Nanobody substitutions against a Clostridiaceae prohead protease

The nanobody covered a patch of β-strands and neighbouring loops on a Clostridiaceae prohead protease, with an N-terminal helix at one edge. The surface mixed hydrophobic and aromatic side chains with many charged ones.

Target sequence: MIMREKLKKDLFDKRITDIVANRIYLIHVPEGEECGDIYIEYMFYNKSKTDYSSNRALYRKHYIQIDIFSIGDFTDLENALEEVLQEKGYCDIESVDGFEEKTKLYTLKYRCTYKERLNA

Starting nanobody: QVQLVETGGGLVQAGGSLRLSCAASGNIDSDYVMGWYRQAPGKQRELVAAITYEGFIGYADSVQGRFTISRDNAKNAVYLQMNSLTPEDTAVYFCNAHERPGPPGYKREFYWGQGTQVTVSS

Computed backbone of the complex, before any changes:
Amino acid sequence: MIMREKLKKDLFDKRITDIVANRIYLIHVPEGEECGDIYIEYMFYNKSKTDYSSNRALYRKHYIQIDIFSIGDFTDLENALEEVLQEKGYCDIESVDGFEEKTKLYTLKYRCTYKERLNA
Amino acid sequence: QVQLVETGGGLVQAGGSLRLSCAASGNIDSDYVMGWYRQAPGKQRELVAAITYEGFIGYADSVQGRFTISRDNAKNAVYLQMNSLTPEDTAVYFCNAHERPGPPGYKREFYWGQGTQVTVSS
Repeated sequence: MIMREKLKKDLFDKRITDIVANRIYLIHVPEGEECGDIYIEYMFYNKSKTDYSSNRALYRKHYIQIDIFSIGDFTDLENALEEVLQEKGYCDIESVDGFEEKTKLYTLKYRCTYKERLNA
Repeated sequence: QVQLVETGGGLVQAGGSLRLSCAASGNIDSDYVMGWYRQAPGKQRELVAAITYEGFIGYADSVQGRFTISRDNAKNAVYLQMNSLTPEDTAVYFCNAHERPGPPGYKREFYWGQGTQVTVSS
């Protein structure tokens, strides 16, 4: 399974979708779409030179950012996301909370990694 | 006001490569996602690739592994390297810059370039 497809599948876990429904977006939200009171964006950091040591590598390490945006409390979503990420094999899980002044949204930005085993 | 100017389109044989460039005039700050969309005749405009100020990326499934997006924040420019082109990649390619989403009712700024034609012949 391609890594982007895996992350999407993992984020659409019921524990998460019970809170945000289908408001889980790859890097962009379509023009005109309303994101509601709480939603998720996810994205990848892809510097191919640093992510590929050689064609002989046994693993590819993916760097992932997952952002929670909320007009208020995100504790239930925070707990759900951490459970899913740990259960599904994501590592190096860190988060930073913040506040976006222009939009008046609270943010919780997760960064994590996933090691994909490469088959020859 | 932000204006986006695309360059680098043209005619290329299947299997070939092209590099698109887009420069923004005006103030694009760290709150904007930049990217590329394309529209083939009779089809809706679709995402090709997008990149954040911090360098995080998303690709459409159809271009993953063949296209590479990059961004030069000092120049307010975004680039799309397109390799292994097929006739299905033929479209007008549009540069885009848009704000992150906001709460209900917030009207996000979206800026579009005029588009550049890419034609891939068999």

All structures and outcomes here came from computation, and no affinity was measured. Numbering is sequential along each chain and follows no antibody scheme. Each step made one substitution in the binder and was compared with the current lead, the best design up to that point.

Step 1, Y59W in CDR2, gave a predicted gain. The tyrosine had only grazed target R4, L26 and N46, whereas tryptophan packed against R4. Its larger ring probably offered the arginine a better surface to lie on. The variant became the current lead.

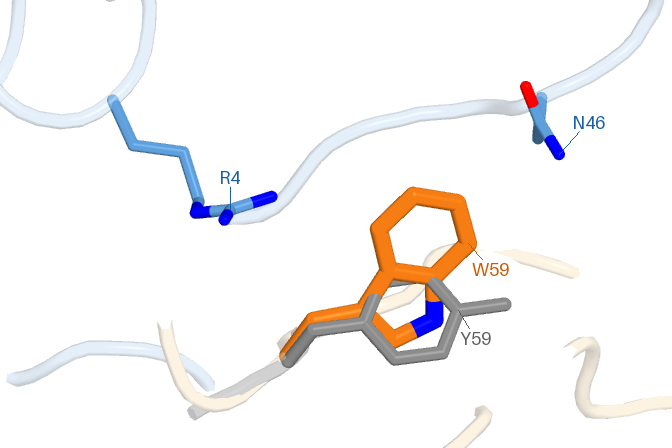
Y59W beside target R4 and N46, with the old side chain gray, the new one orange and target residues blue. In every panel, a dashed line is a polar contact in that particular model; a bond that most other predictions lack is treated as absent in the text.

Step 2, G102S in CDR3, left computed binding about level. Serine kept glycine's backbone hydrogen bond to target Y39 and added contact with target V29, while binder D31 lost its salt bridge to target K102. These changes may have offset each other, and glycine stayed.

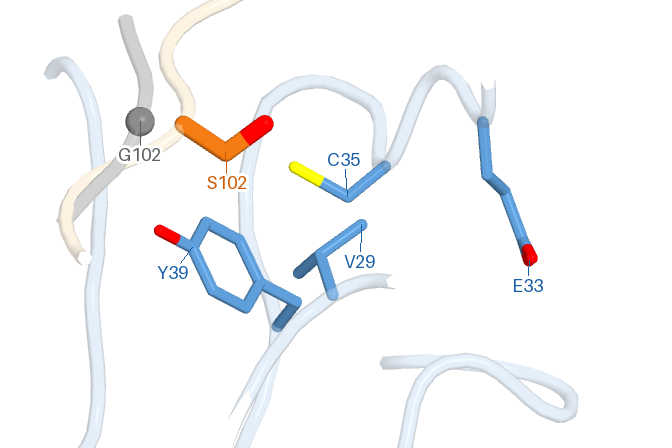
G102S with target V29, E33, C35 and Y39.

With F56G in CDR2, predicted affinity increased in step 3. Phenylalanine had rested against target M43, F44, Y45, Q65 and R111, and glycine hardly reached the surface. Lost packing does not explain a gain; perhaps the ring had been crowded, or glycine eased the loop's backbone. G56 was carried forward.

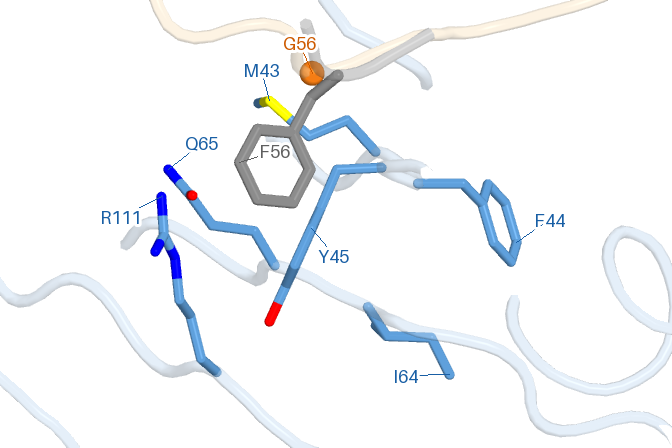
F56G with target M43, F44, Y45, Q65 and R111.

Step 4 tried G102S on this new lead, with no appreciable predicted change. Serine again touched target V29 and held the bond to Y39, while binder P101 lost contact with target F69. It was not kept.

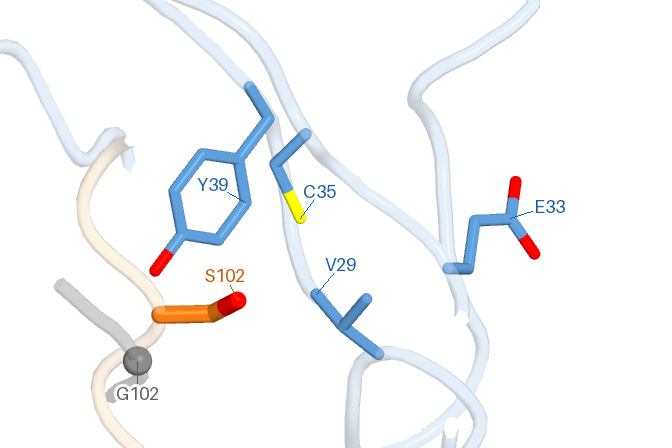
G102S near target V29, E33, C35 and Y39.

In step 5, G55K in CDR2 was expected to hurt. Like glycine, lysine only brushed target F44 and Y45, so its charge found no partner. The local contacts did not account for the loss, and the lead was unchanged.

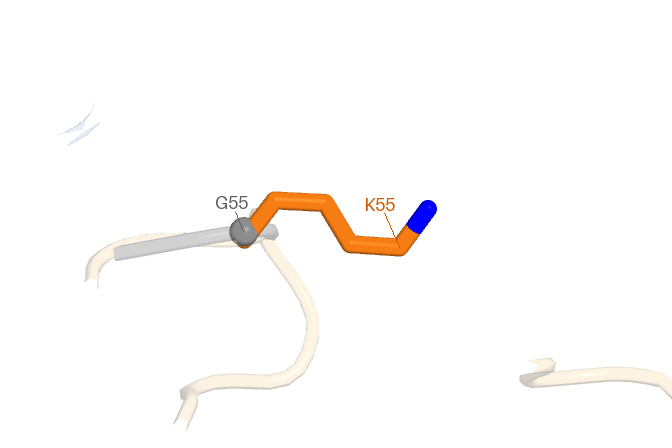
G55K, with no target residue close enough to be drawn.

Step 6, G56P, brought a large predicted loss. The variant could not be placed reliably on the target, so its contacts were unknown. Proline restricts the backbone and lacks an amide hydrogen, which may have disturbed CDR2 just where binder I57 paired with target F44. Glycine remained.

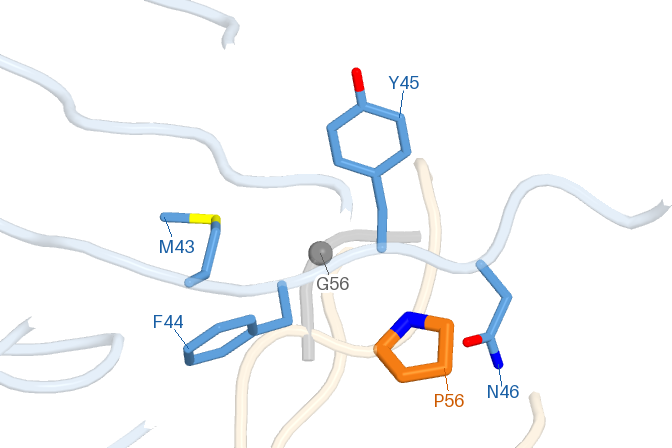
G56P laid onto the earlier design's pose, with target M43, F44, Y45 and N46.

I57T, also in CDR2, sent computed binding down in step 7. The main-chain hydrogen bond with target F44 survived, and threonine added another bond to that residue's backbone. An extra hydrogen bond need not repay the cost of stripping water from a hydroxyl, though shifted CDR3 contacts could also have mattered. Isoleucine was retained.

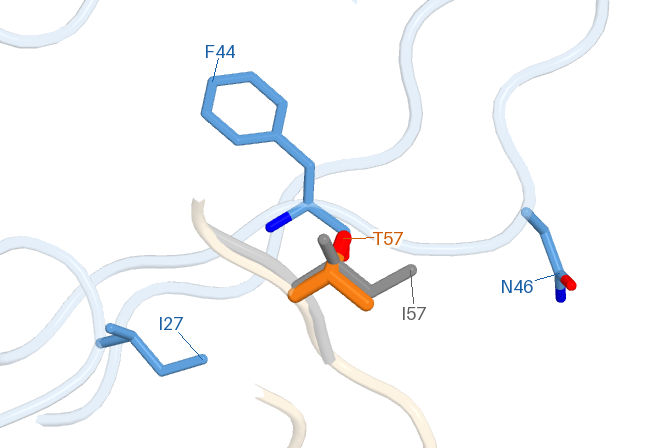
I57T with target I27, F44 and N46.

The V33M variant of step 8 was expected to be a weaker binder. This CDR1 valine had touched target I27, and methionine reached H28 as well. Meanwhile binder R100 traded its salt bridge with target D67 for one with E100, suggesting that the longer side chain had nudged CDR3. It was dropped.

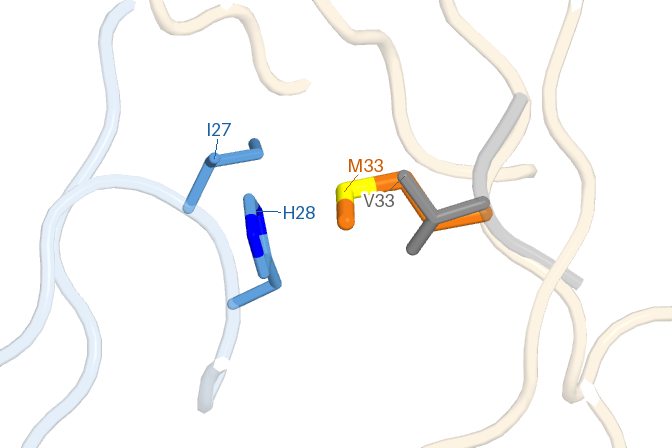
V33M with target I27 and H28.

In step 9, P103G in CDR3 was expected to help. Proline had leaned on target T103, while glycine merely skirted C35, T103 and L105. Binder Y106 gained contact with target K102, so a more flexible loop may have let neighbouring residues settle. G103 joined W59 and G56 in the current lead.

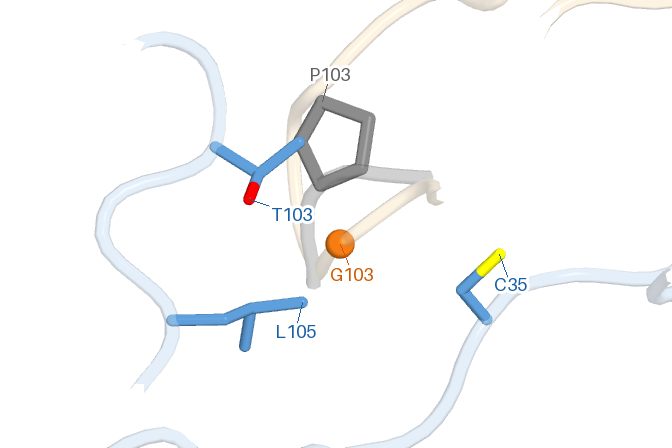
P103G with target C35, T103 and L105.

Step 10, D31R in CDR1, left predicted affinity much the same. Aspartate had formed a salt bridge with target K102 while lying near the like-charged target E100. Arginine reversed this, pairing with E100 and lying near K102. Either charge thus met one attraction and one repulsion, a likely reason for the tie. Aspartate stayed.

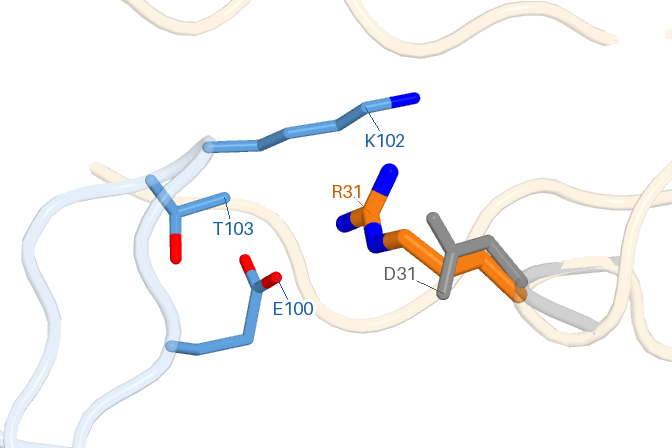
D31R with target E100, K102 and T103.

With G103L in step 11, computed binding went down sharply. Leucine packed against target T103 and L105, making more contact than glycine had. Since both proline and leucine fared worse than glycine, the position probably needed backbone freedom or minimal bulk. The lead kept G103.

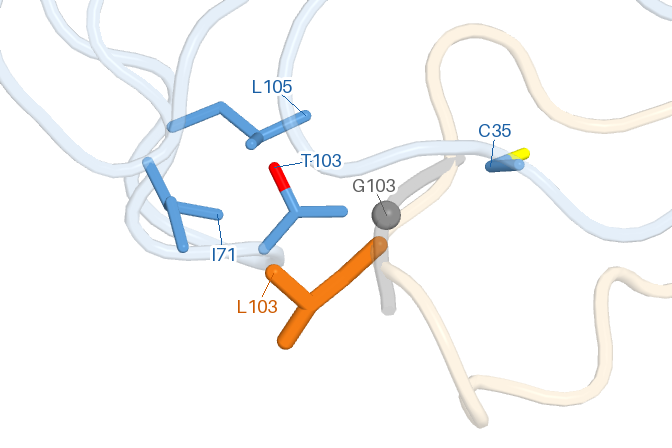
G103L with target C35, I71, T103 and L105.

Step 12 returned to G102S, which was expected neither to help nor to hurt. The bond to target Y39 persisted and the contact with V29 reappeared, but some packing went elsewhere, including binder P104 against target I71. Serine was again left out.

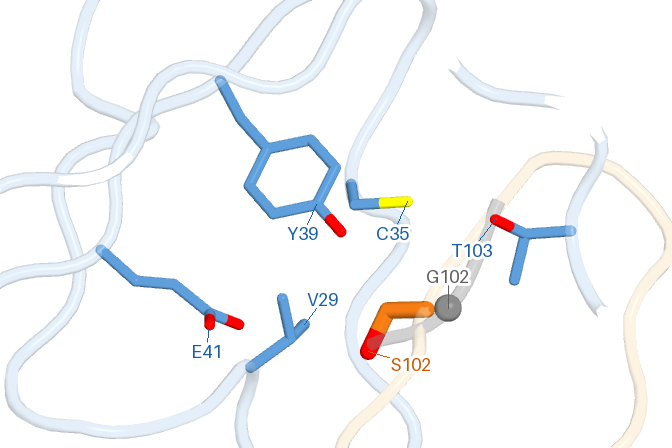
G102S with target V29, C35, Y39, E41 and T103.

R100Y in CDR3 gave a predicted loss in step 13. Arginine had formed salt bridges with target E41 and D67 and a hydrogen bond to the backbone of target I27. Tyrosine replaced these with only a backbone hydrogen bond to target K102. Leaving the acidic patch without a positive partner was the likely cost, and arginine stayed.

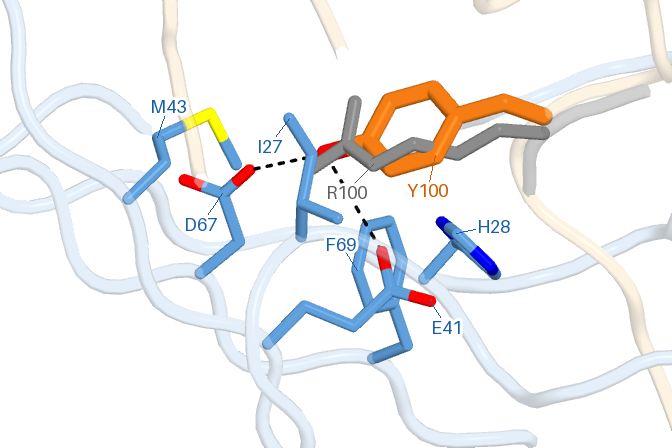
R100Y with target I27, E41, D67 and F69.

In step 14, Y106H in CDR3 decreased predicted affinity greatly. Histidine still lay against target K102 and T103 and even added a hydrogen bond to the K102 backbone. However, binder R100 lost its links to target I27 and D67, so the damage may have spread through the loop. The substitution was discarded.

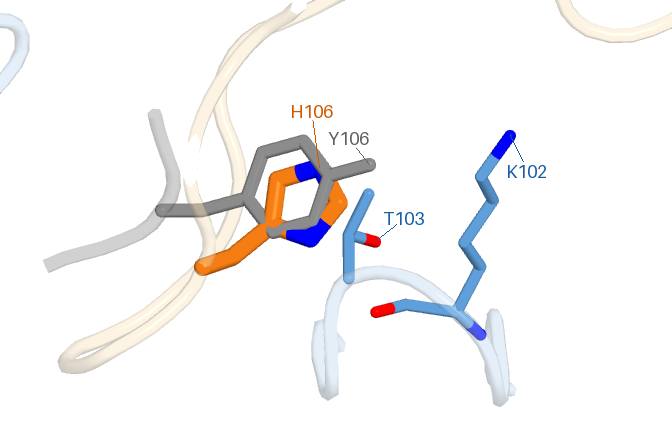
Y106H with target K102 and T103.

Step 15 introduced F110R in CDR3, and the variant was expected to be a weaker binder. Arginine kept the contact with target E31 and bonded to the backbone of target V29. Binder R108, though, lost its hydrogen bonds to the target backbone at V29, P30 and E33. The new arginine may have displaced its neighbour, and F110 was retained.

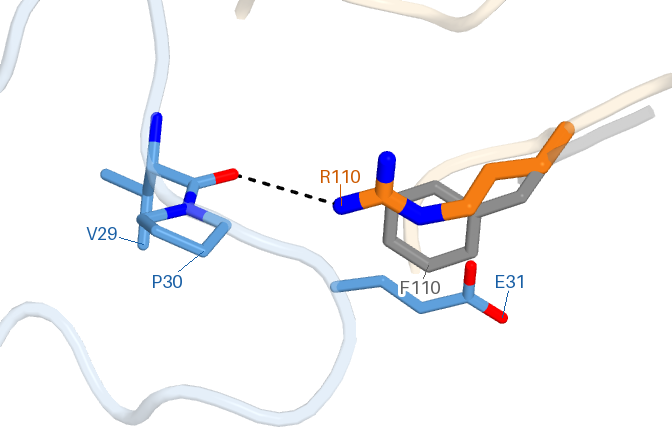
F110R with target V29, P30 and E31.

With R100K in step 16, computed binding held roughly steady. Lysine kept the salt bridge to target E41 but not the links to D67 or I27. Set beside the tyrosine result, this suggested that positive charge mattered more than arginine's full network. The lead kept arginine.

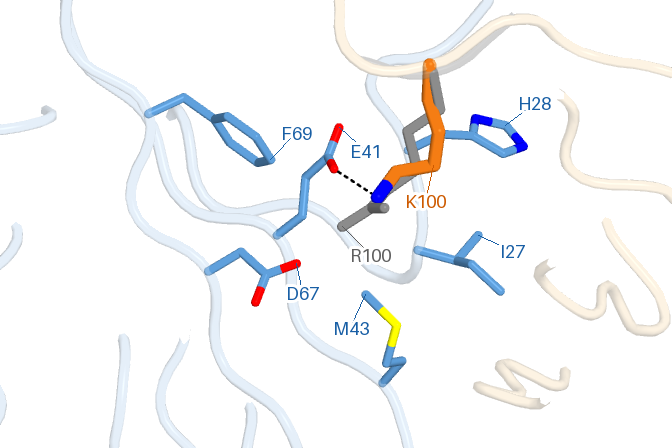
R100K with target I27, E41, D67 and F69.

Step 17 repeated G55K, now on the lead carrying G103, and predicted affinity scarcely moved. Lysine again made only marginal contact with target F44 and Y45. Its earlier cost may have depended on the background, but it offered no gain in either case and was not adopted.

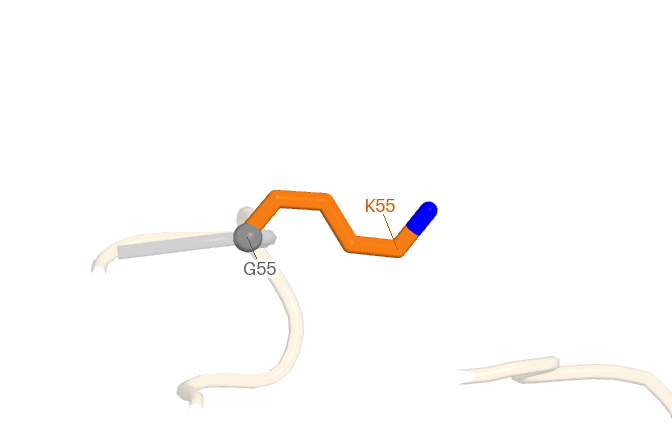
G55K, with no target residue within drawing distance.

P101G in CDR3 was expected to hurt in step 18. Proline had nestled against target F69 and E100, and glycine gave up nearly all of that contact. Binder R100 also lost its bond to the target I27 backbone. Proline probably both supplied packing and braced the adjacent arginine, and it stayed.

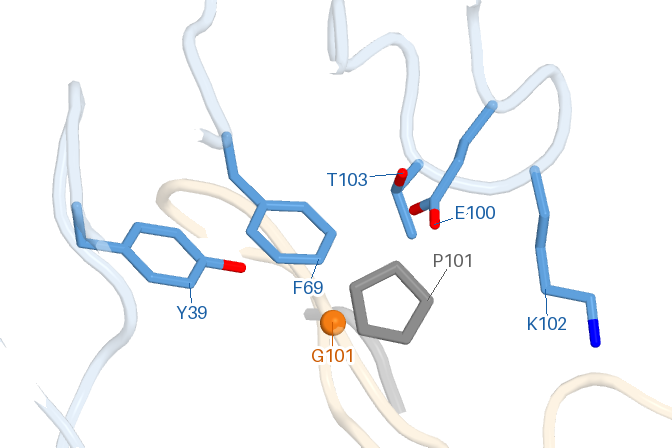
P101G with target Y39, F69, E100, K102 and T103.

The best design overall was Y59W+F56G+P103G. It was expected to be a far stronger binder than the starting nanobody, and its interface was modelled with confidence.

Final nanobody: QVQLVETGGGLVQAGGSLRLSCAASGNIDSDYVMGWYRQAPGKQRELVAAITYEGGIGWADSVQGRFTISRDNAKNAVYLQMNSLTPEDTAVYFCNAHERPGGPGYKREFYWGQGTQVTVSS

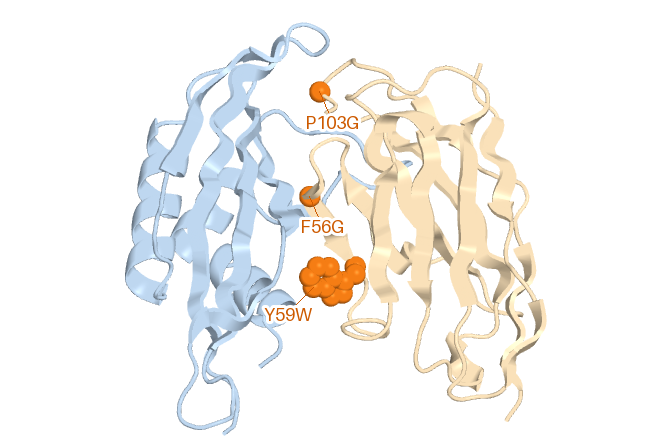
The whole final complex, with the target pale blue, the binder pale orange and side chains that differ from the start as orange spheres.

The predictions favored an interface carried largely by CDR3. They called for arginine or lysine at binder position 100 facing target E41, proline at 101 against target F69, and tyrosine at 106 over target K102 and T103. Binder R108 bonded to the target backbone at V29, P30 and E33, with phenylalanine preferred nearby at 110. In CDR2, they favored tryptophan at 59, which ended up against target F44 and K47 with a backbone bond to R4, and isoleucine at 57, paired with the F44 backbone. In CDR1, compact V33 suited target I27.

Glycine was preferred at binder positions 56 and 103, while serine at 102 and a reversed charge at 31 made little difference. The predictions argued most strongly against proline at 56, leucine at 103 and histidine at 106, and also against tyrosine at 100 or a second arginine beside R108. On this surface, a new local contact often failed to improve computed binding, particularly when existing CDR3 contacts were lost along with it.